Redesigning a minibinder for tRNA-splicing endonuclease

The target is the tRNA-splicing endonuclease (endA) of Methanosarcina mazei.

Target sequence: MNLLKTQLKGDRVLAGKEAVAELYKTGYFGRPKDDGLELSLVEAAYLQSRGKLDIELEGKLLGFRAFFEQASLRQQNFELKYIVYKDLKERGYYVQPSAADFRVYPRGSHPGKSAAKIFVHVLSERQPLSVKLLQESVASAENVHKQFILAVVDEESDLTFYEIKSASPKGEMPEPFPAVKADATFLEDRVIAWDAEASGALYSRGFYGKMLDPERLQLSLVESLYLFSRGVIVVRDRKGKIFSFDEFVEKASEIEGSFLRKYSAYKALRDSGHVVKTGFKFGTHFRVYRKVESIEKIPHSEYLVNVIPEDYEFRLPVMSGAVRLANSVRKRMLFAVEKGEEVEYLDIGRVKM

Starting binder sequence: SPEVQEEIQKLLKEIQDLAKRAQEMGDPRAARLVQFLARVIKELLEKLLYTGDELLLELAKRYIKRLEQRVKQLEQQAEEG

Backbone model:
């Protein structure tokens, strides 16, 4: 019995009508067309490697090496896509190649049973990942109720899978403090609130800053601007002159890189009912608590947060490191994307396929 | 009070005008700073609309005046360059 004869044409492999019964109806490979079956290059390479078909180009039979080299010239990132396709097939998934990489069916399902529920995008660890394009891809998947997964191929062709979701974190902390105009001074790289009653309340009820001593509160710059902008504190320089907003921001920006971007996320998180503290010991901008009831019994924070501009490009090893660290301390990793007036969040986590 | 609400609406209009002038400067960093500060003041004024807290109203007036001075300064710097 001869193997199925197929023709390499452009970026597709074309098979006759007999392939519909042998490949599509048994394994859901390819797309049925008027006179046969159209295979993607990764499907054709996979099926050829398993001895299911022969591939010809202009009347010449191509071996696996020759076909693989042809496919590499005809499709960008063919090698990476083949590695991921083969891995998912070997794990038992039904996989439908598309222009936007792969549509994947959950375990125990296939095209004849349900819709694909998973979108997989393929990248090398060396390729940059645009946050803007990532947000668009995640939004598109979520609009049709699909899970978005990024498959990252490292230099040894090992795979790591990340689930990426939009997030809207919401805390349970009550409304912020009234505008009491507690006196504070900007000293070097932080702010000291001097009033004992206000400092105690801000610390024990609002979970701002850290008590310098029993009567005085030390505030970070983002905490200070938040409280200052709400009239809770008044911030003076060393000579007693009250800072304006622009003077405070200019001085803070000289001290702290990307201060306004970091503050936008701080404000958004506090406004949505969270307690927000520095994430420095985790290598992140913030660690975030959904609720804190008592200073004596502080729960584990739920999120680590890094703030990025909307034109940010992830370096995948750096992203991987942040996600892994968050997971090792049982936290979710959020990337807060500053987008005009608003902050949008991406929840990035490692998953097993 | 009706008088406080009317004053808050007037101040919101001033903030909108300052934000527009910031967009027209041609220095993206300066414009971003002014728009950020205008947004902070606008949110303060909008909160005051529902509470009527006169202490915050006086604070907002001071910040608007200083922001206007800053916008004028930045506009003068752009014209001298």
């Amino acid at each position: 019995m001869n193997l199925l004869k197929t023709q390499l044409k452009g970026d597709r492999v074309l098979a006759g009508k007999e392939a519909v019964a042998e490949l599509y109806k048994t394994g859901y490979f390819g797309r049925p067309k008027d006179d046969g079956l159209e295979l993607s290059l990764v499907e054709a390479a996979y099926l050829q490697s398993r001895g299911k078909l022969d591939i010809e180009l202009e009347g010449k039979l191509l071996g696996f090496r020759a076909f693989f080299e042809q496919a590499s010239l005809r499709q960008q990132n063919f090698e990476l896509k083949y590695i991921v396709y083969k891995d998912l097939k070997e794990r038992g998934y039904y996989v439908q190649p598309s222009a936007a990489d792969f549509r994947v069916y959950p375990r125990g399902s296939h095209p004849g049973k349900s819709a694909a529920k998973i979108f997989v995008h393929v990248l090398s660890e060396r390729q940059p990942l645009s946050v803007k394009l990532l947000q668009e891809s995640v939004a598109s998947a979520e609009n049709v109720h699909k899970q978005f997964i990024l498959a990252v191929v490292d230099e040894e062709s090992d795979l790591t899978f990340y689930e990426i979701k939009s997030a809207s974190p919401k805390g349970e902390m009550p409304e912020p403090f009234p505008a009491v105009k507690a006196d504070a001074t900007f000293l070097e790289d932080r702010v000291i609130a001097w009033d004992a009653e206000a400092s105690g309340a801000l610390y024990s009820r609002g979970f701002y800053g850290k008590m310098l001593d029993p009567e005085r509160l030390q505030l970070s710059l983002v905490e200070s601007l938040y409280l200052f902008s709400r009239g809770v504190i008044v911030v003076r320089d060393r000579k007693g002159k009250i800072f304006s907003f622009d003077e405070f921001v200019e001085k803070a920006s000289e001290i702290e890189g990307s201060f306004l971007r970091k503050y936008s996320a701080y404000k958004a998180l506090r406004d949505s009912g969270h307690v927000v503290k520095t994430g420095f010991k985790f290598g992140t901008h913030f660690r975030v608590y959904r609720k804190v009831e008592s200073i004596e019994k502080i729960p584990h924070s739920e999120y680590l947060v890094n703030v990025i501009p909307e034109d940010y490009e992830f370096r995948l090893p750096v992203m991987s490191g942040a996600v892994r660290l968050a997971n090792s301390v049982r936290k979710r990793m959020l990337f807060a994307v500053e987008k005009g007036e608003e902050v949008e969040y991406l929840d990035i986590g490692r998953v097993k396929m | 009070s009706p008088e406080v609400q009317e004053e808050i609406q007037k101040l919101l209009k001033e903030i909108q005008d300052l934000a527009k002038r910031a967009q027209e400067m041609g220095d993206p960093r300066a414009a971003r700073l002014v728009q950020f500060l205008a947004r902070v003041i606008k949110e303060l004024l909008e909160k005051l609309l529902y509470t009527g807290d006169e202490l915050l109203l006086e604070l907002a007036k001071r910040y608007i005046k200083r922001l206007e001075q800053r916008v004028k300064q930045l506009e003068q710097q752009a014209e001298e360059g």

All structures and binding effects described here are computed predictions, not measurements.

What does F36M do in helix 2 of the starting binder, which has no reliable placement on the target? Predicted binding stays equally poor, so the starting design remains the incumbent, the best so far. The methionine version cannot be placed reliably either, leaving no contacts to interpret.

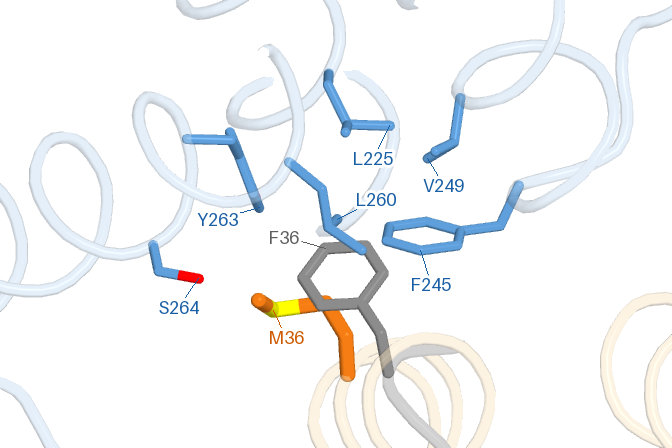
F36M is shown with target L225, V249, L260 and Y263, with the old side chain gray, the new one orange and target residues blue. These views use one predicted model apiece and draw its polar contacts as dashes; the text counts only contacts that most of the models share.

How do R62Q, Y63F and L67Y fare in helix 3, again with no dependable contacts to start from? They leave predicted binding just as poor and the placement uncertain. None is kept.

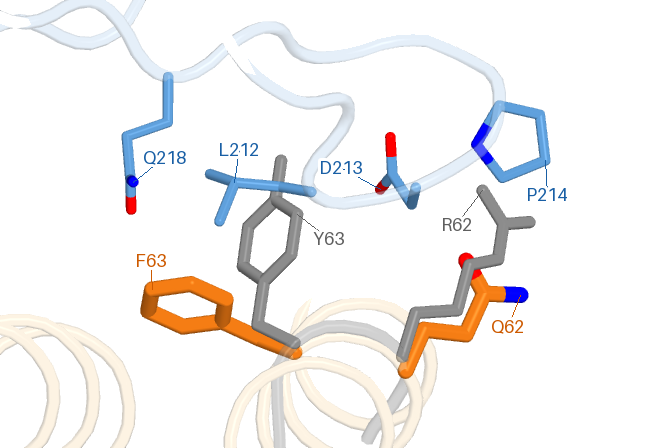
Y63F and R62Q appear with target L212, D213, P214 and Q218, the old binder overlaid on the new pose.

What if the unplaced incumbent receives Y63F together with K42R in helix 2? The pair is predicted to strengthen binding greatly, and both are kept. Binder R42 forms a salt bridge with target E341, while binder F63 nestles against target F228, F243, S244 and F245. Arginine's reach may help, and a ring without tyrosine's hydroxyl may suit this aromatic patch. Neither replacement can be credited alone, and Y63F brings no rescue in the previous combination.

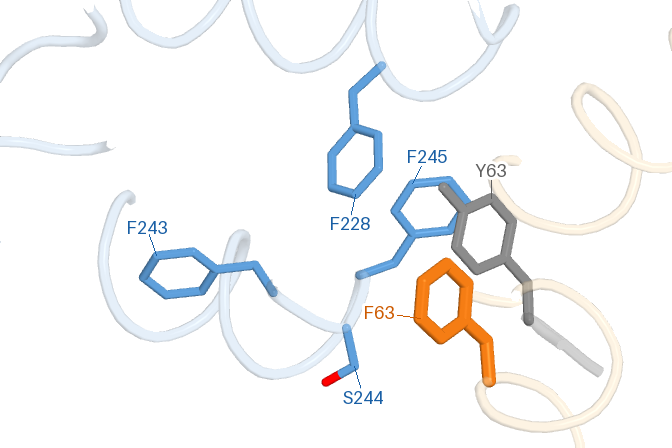
Y63F is shown with target F228, F243, S244 and F245.

In helix 2, binder R39 touches target E341, binder V40 meets target L225 and F245, and binder L44 meets target S229 and F245. What follows from R39L, V40I and L44F? Predicted binding hardly changes, and the incumbent stays. The new side chains keep those partners, but a backbone hydrogen bond to target S229 disappears, as do contacts elsewhere with target S229, G231 and F243. Binder R62 gains packing against target I242, so gains and losses may cancel.

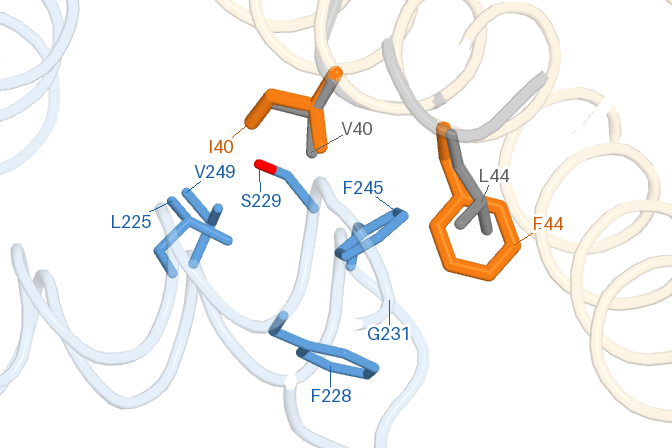
L44F and V40I are shown with target L225, S229 and F245.

Binder E46 in helix 2 has no lasting target contact, while binder R62 hydrogen-bonds to the backbone of target I242. What do E46W and R62Q do? They are predicted to weaken binding slightly and are dropped. Neither new residue engages the target. The cost could come from the lost bond or from leaving a bulky tryptophan without a partner.

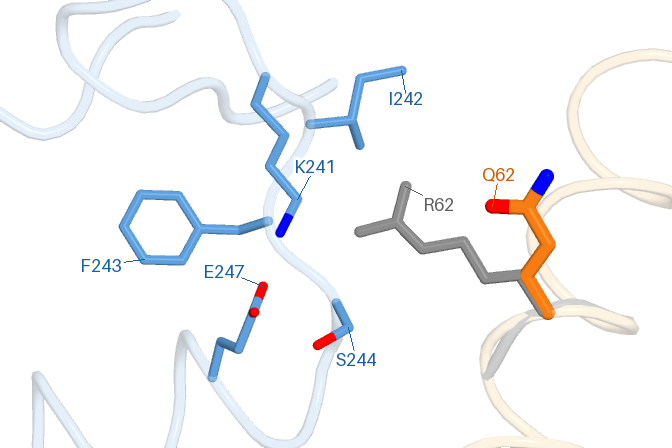
R62Q is shown with target K241, I242 and F243.

Along helix 2, binder R29 has no steady partner, binder L33 grazes target V249 and L260, and binder L44 rests against target S229 and F245. How do R29M, L33I and L44F fare? Together they are predicted to strengthen binding, giving a new incumbent. Binder M29 stays unengaged, I33 only brushes target L260, and binder F44 retains leucine's contacts, including the backbone hydrogen bond to target S229. Some packing is lost elsewhere, so the contacts do not explain the gain, and no replacement can claim it alone.

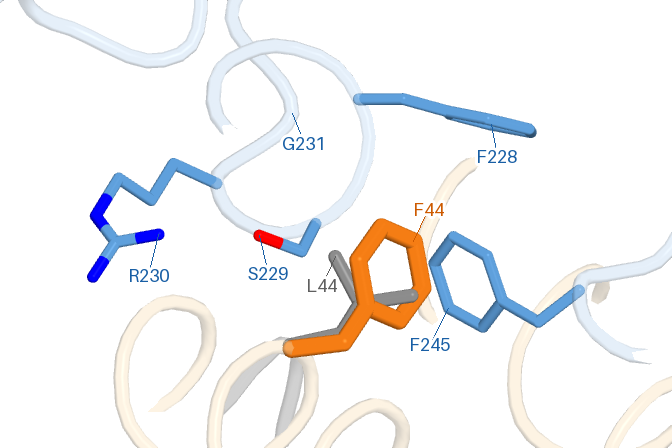
L44F appears with target F228, S229 and F245.

Binder K47 in helix 2 lies against target R230, another positive residue. Does K47R matter? Predicted binding is about the same, and the replacement is not kept. The arginine adds a hydrogen bond to the backbone of target F177, and binder V40 touches target L225, but the likely repulsion from target R230 remains.

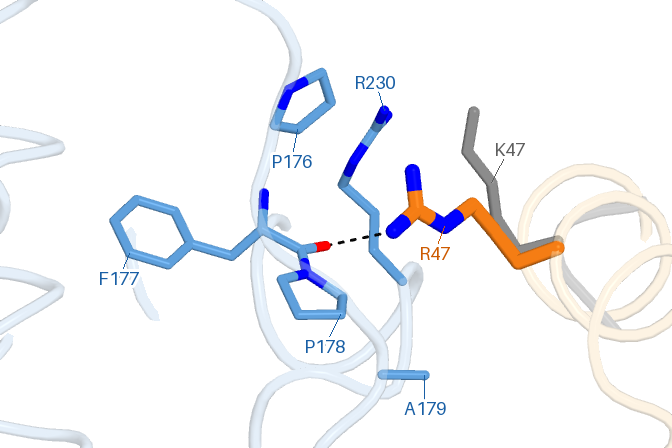
K47R is shown with target P176, F177 and R230.

Binder F36 sits among target L225, V249, L260 and Y263. In helix 3, binder R66 hydrogen-bonds to target S244 and forms salt bridges with target D246 and E247. What happens with F36M and R66D? The pair is predicted to weaken binding greatly and is discarded. The binder no longer has a reliable placement. Flexible methionine may fill the hydrophobic pocket less well than a ring, and aspartate would face two negative charges. Either or both could be responsible.

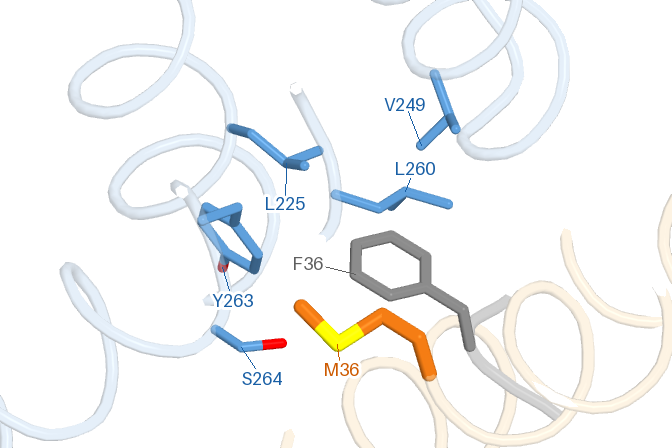
F36M is shown with target L225, V249, L260 and Y263.

What about Q35R and V40I in helix 2, with R62Q and Q73R in helix 3? Beforehand, neither glutamine has a steady partner, binder V40 touches target F245, and binder R62 bonds to target I242. Predicted binding is essentially unchanged, so the incumbent stands. Binder R35 forms a salt bridge with target E341, and binder I40 also reaches target L225 and S229. Binder Q62 and R73 hold no contact. Binder R39 now lies against the positive target K267, which may offset the additions.

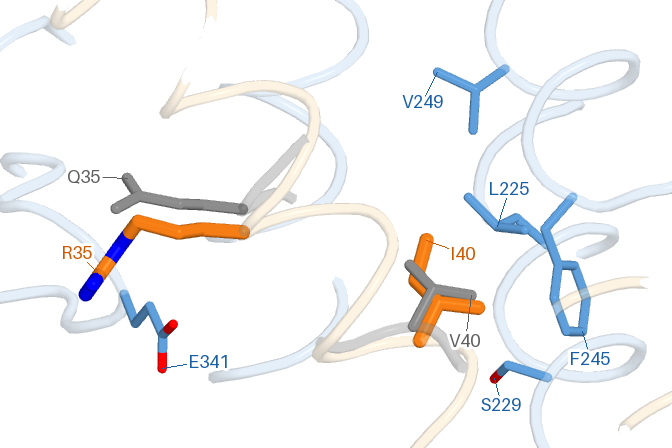
V40I and Q35R appear with target L225, S229, F245 and E341.

Binder K47 still adjoins target R230, binder L49 in helix 2 is unengaged, and binder R62 bonds to target I242. What comes of K47R, L49M and R62Q? This set is predicted to strengthen binding slightly, and all three are carried forward. Binder R47 stays beside target R230, while binder M49 and Q62 have no steady partners. The contacts offer no explanation, though they suggest that the bond to target I242 is dispensable.

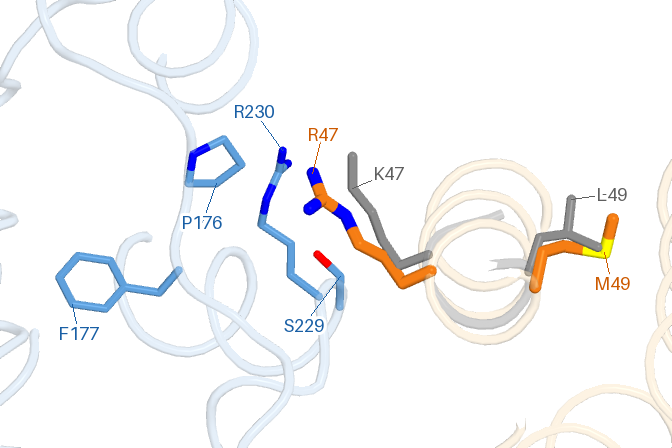
K47R and L49M are shown with target P176, F177, S229 and R230.

Binder R39 leans against target E341. What does R39L do alone? It makes little predicted difference and is set aside. Leucine touches the same glutamate, suggesting that this position does not need a positive charge. Elsewhere, binder R47 gains a salt bridge with target E175 and a hydrogen bond to target F177, while binder R32 loses contact with target L260.

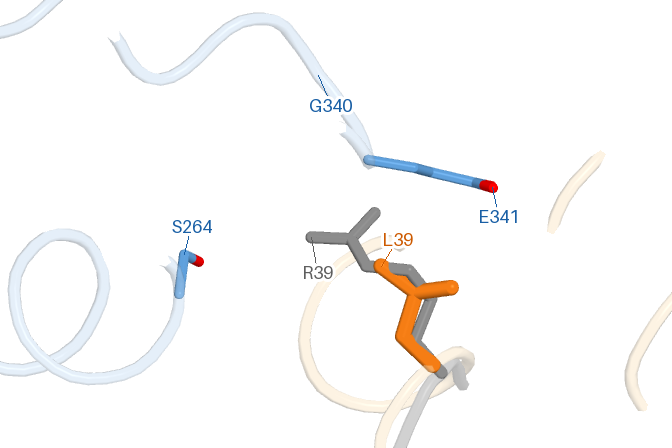
R39L is shown with target S264, G340 and E341.

Binder V40 touches target F245, while binder Q73 and Q77 in helix 3 lack steady partners. How do V40I, Q73R and Q77R fare? Predicted binding stays level, and the incumbent remains. Isoleucine adds contact with target L225, but neither new arginine engages. Binder R39 gains hydrogen bonds to target S264 and E341, perhaps balanced by binder F44 losing its backbone bond and binder E43 approaching the like-charged target D271.

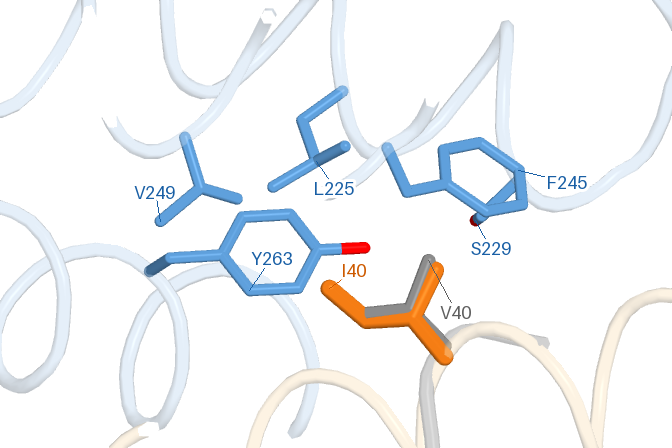
V40I appears with target L225, S229 and F245.

Binder Q35 is unengaged, and binder L55 in helix 3 just brushes target K181. What do Q35R and L55F bring? No appreciable change in binding is predicted, and neither is kept. The new ring lies against target K181 and I242, and binder R35 and R47 form salt bridges with target E341 and E175, respectively. Binder F44 again loses its backbone bond, which may offset these gains. Salt bridges may also add little where water competes for the charges.

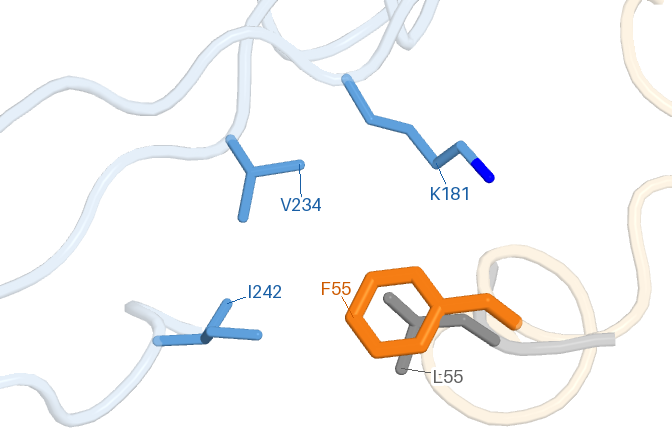
L55F is shown with target K181, V234 and I242.

Binder F36 occupies the pocket formed by target L225, V249, L260 and Y263, and binder V40 meets target F245. What results from F36N and V40T? These are predicted to weaken binding sharply, and the incumbent stays. No reliable placement survives. Both put polar groups against a largely hydrophobic surface, where shedding water is probably costly, although their separate effects are unknown.

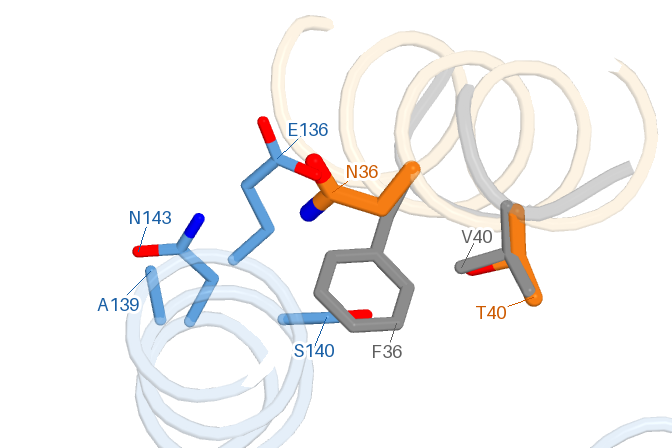
F36N and V40T appear with target E136, A139, S140 and N143, the old binder overlaid on the new pose.

Neither binder M25 in helix 1 nor binder Q77 holds a target contact. Do M25L and Q77R matter? Predicted binding barely moves, and neither is kept. The new residues are also unengaged, the likely reason for the indifference.

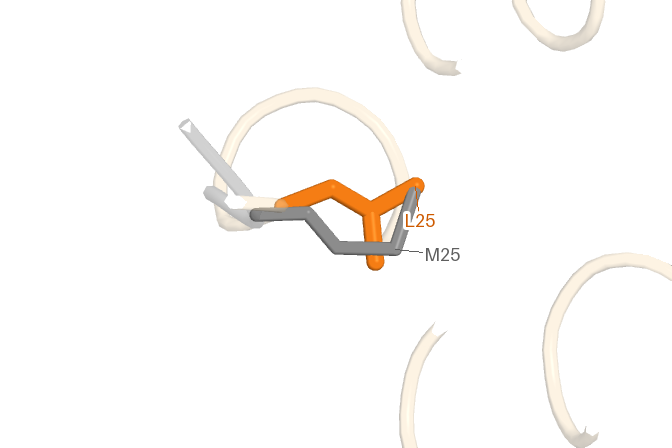
M25L is shown with no target residue near enough to draw.

The best design overall carries R29M, L33I, K42R, L44F, K47R, L49M, R62Q and Y63F, which together are predicted to strengthen binding greatly over the start.

Final binder sequence: SPEVQEEIQKLLKEIQDLAKRAQEMGDPMAARIVQFLARVIREFLERLMYTGDELLLELAKQFIKRLEQRVKQLEQQAEEG

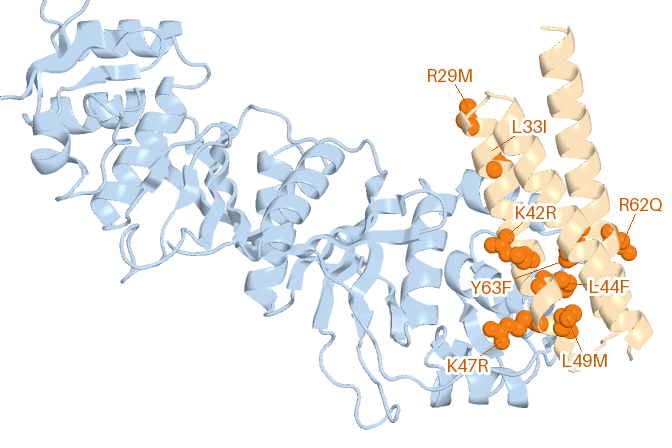
The final complex shows the target in pale blue and the binder in pale orange, with side chains that differ from the start as orange spheres.

The predictions favor a hydrophobic face on binder helices 2 and 3. Binder F36 puts an aromatic ring among target L225, V249, L260 and Y263, while binder L37, V40, I41, F44 and F63 gather around target F245. Nearby, binder L56 and L59 cover target K181 and I242.

Around that core, the favored design pairs opposite charges: binder R66 with target D246 and E247, binder R32 with target E338, binder E43 with target R230, and binder D53 with target K181. Binder R42 arrives with the largest predicted gain, though its salt bridge is not among the final contacts.

The predictions tolerate leucine at binder position 39 and, in the combinations tried, isoleucine at 40. They give little reward for arginines at 35, 73 or 77. Above all, they argue against making binder positions 36 and 40 polar together, or giving up the ring at 36 while reversing the charge at 66.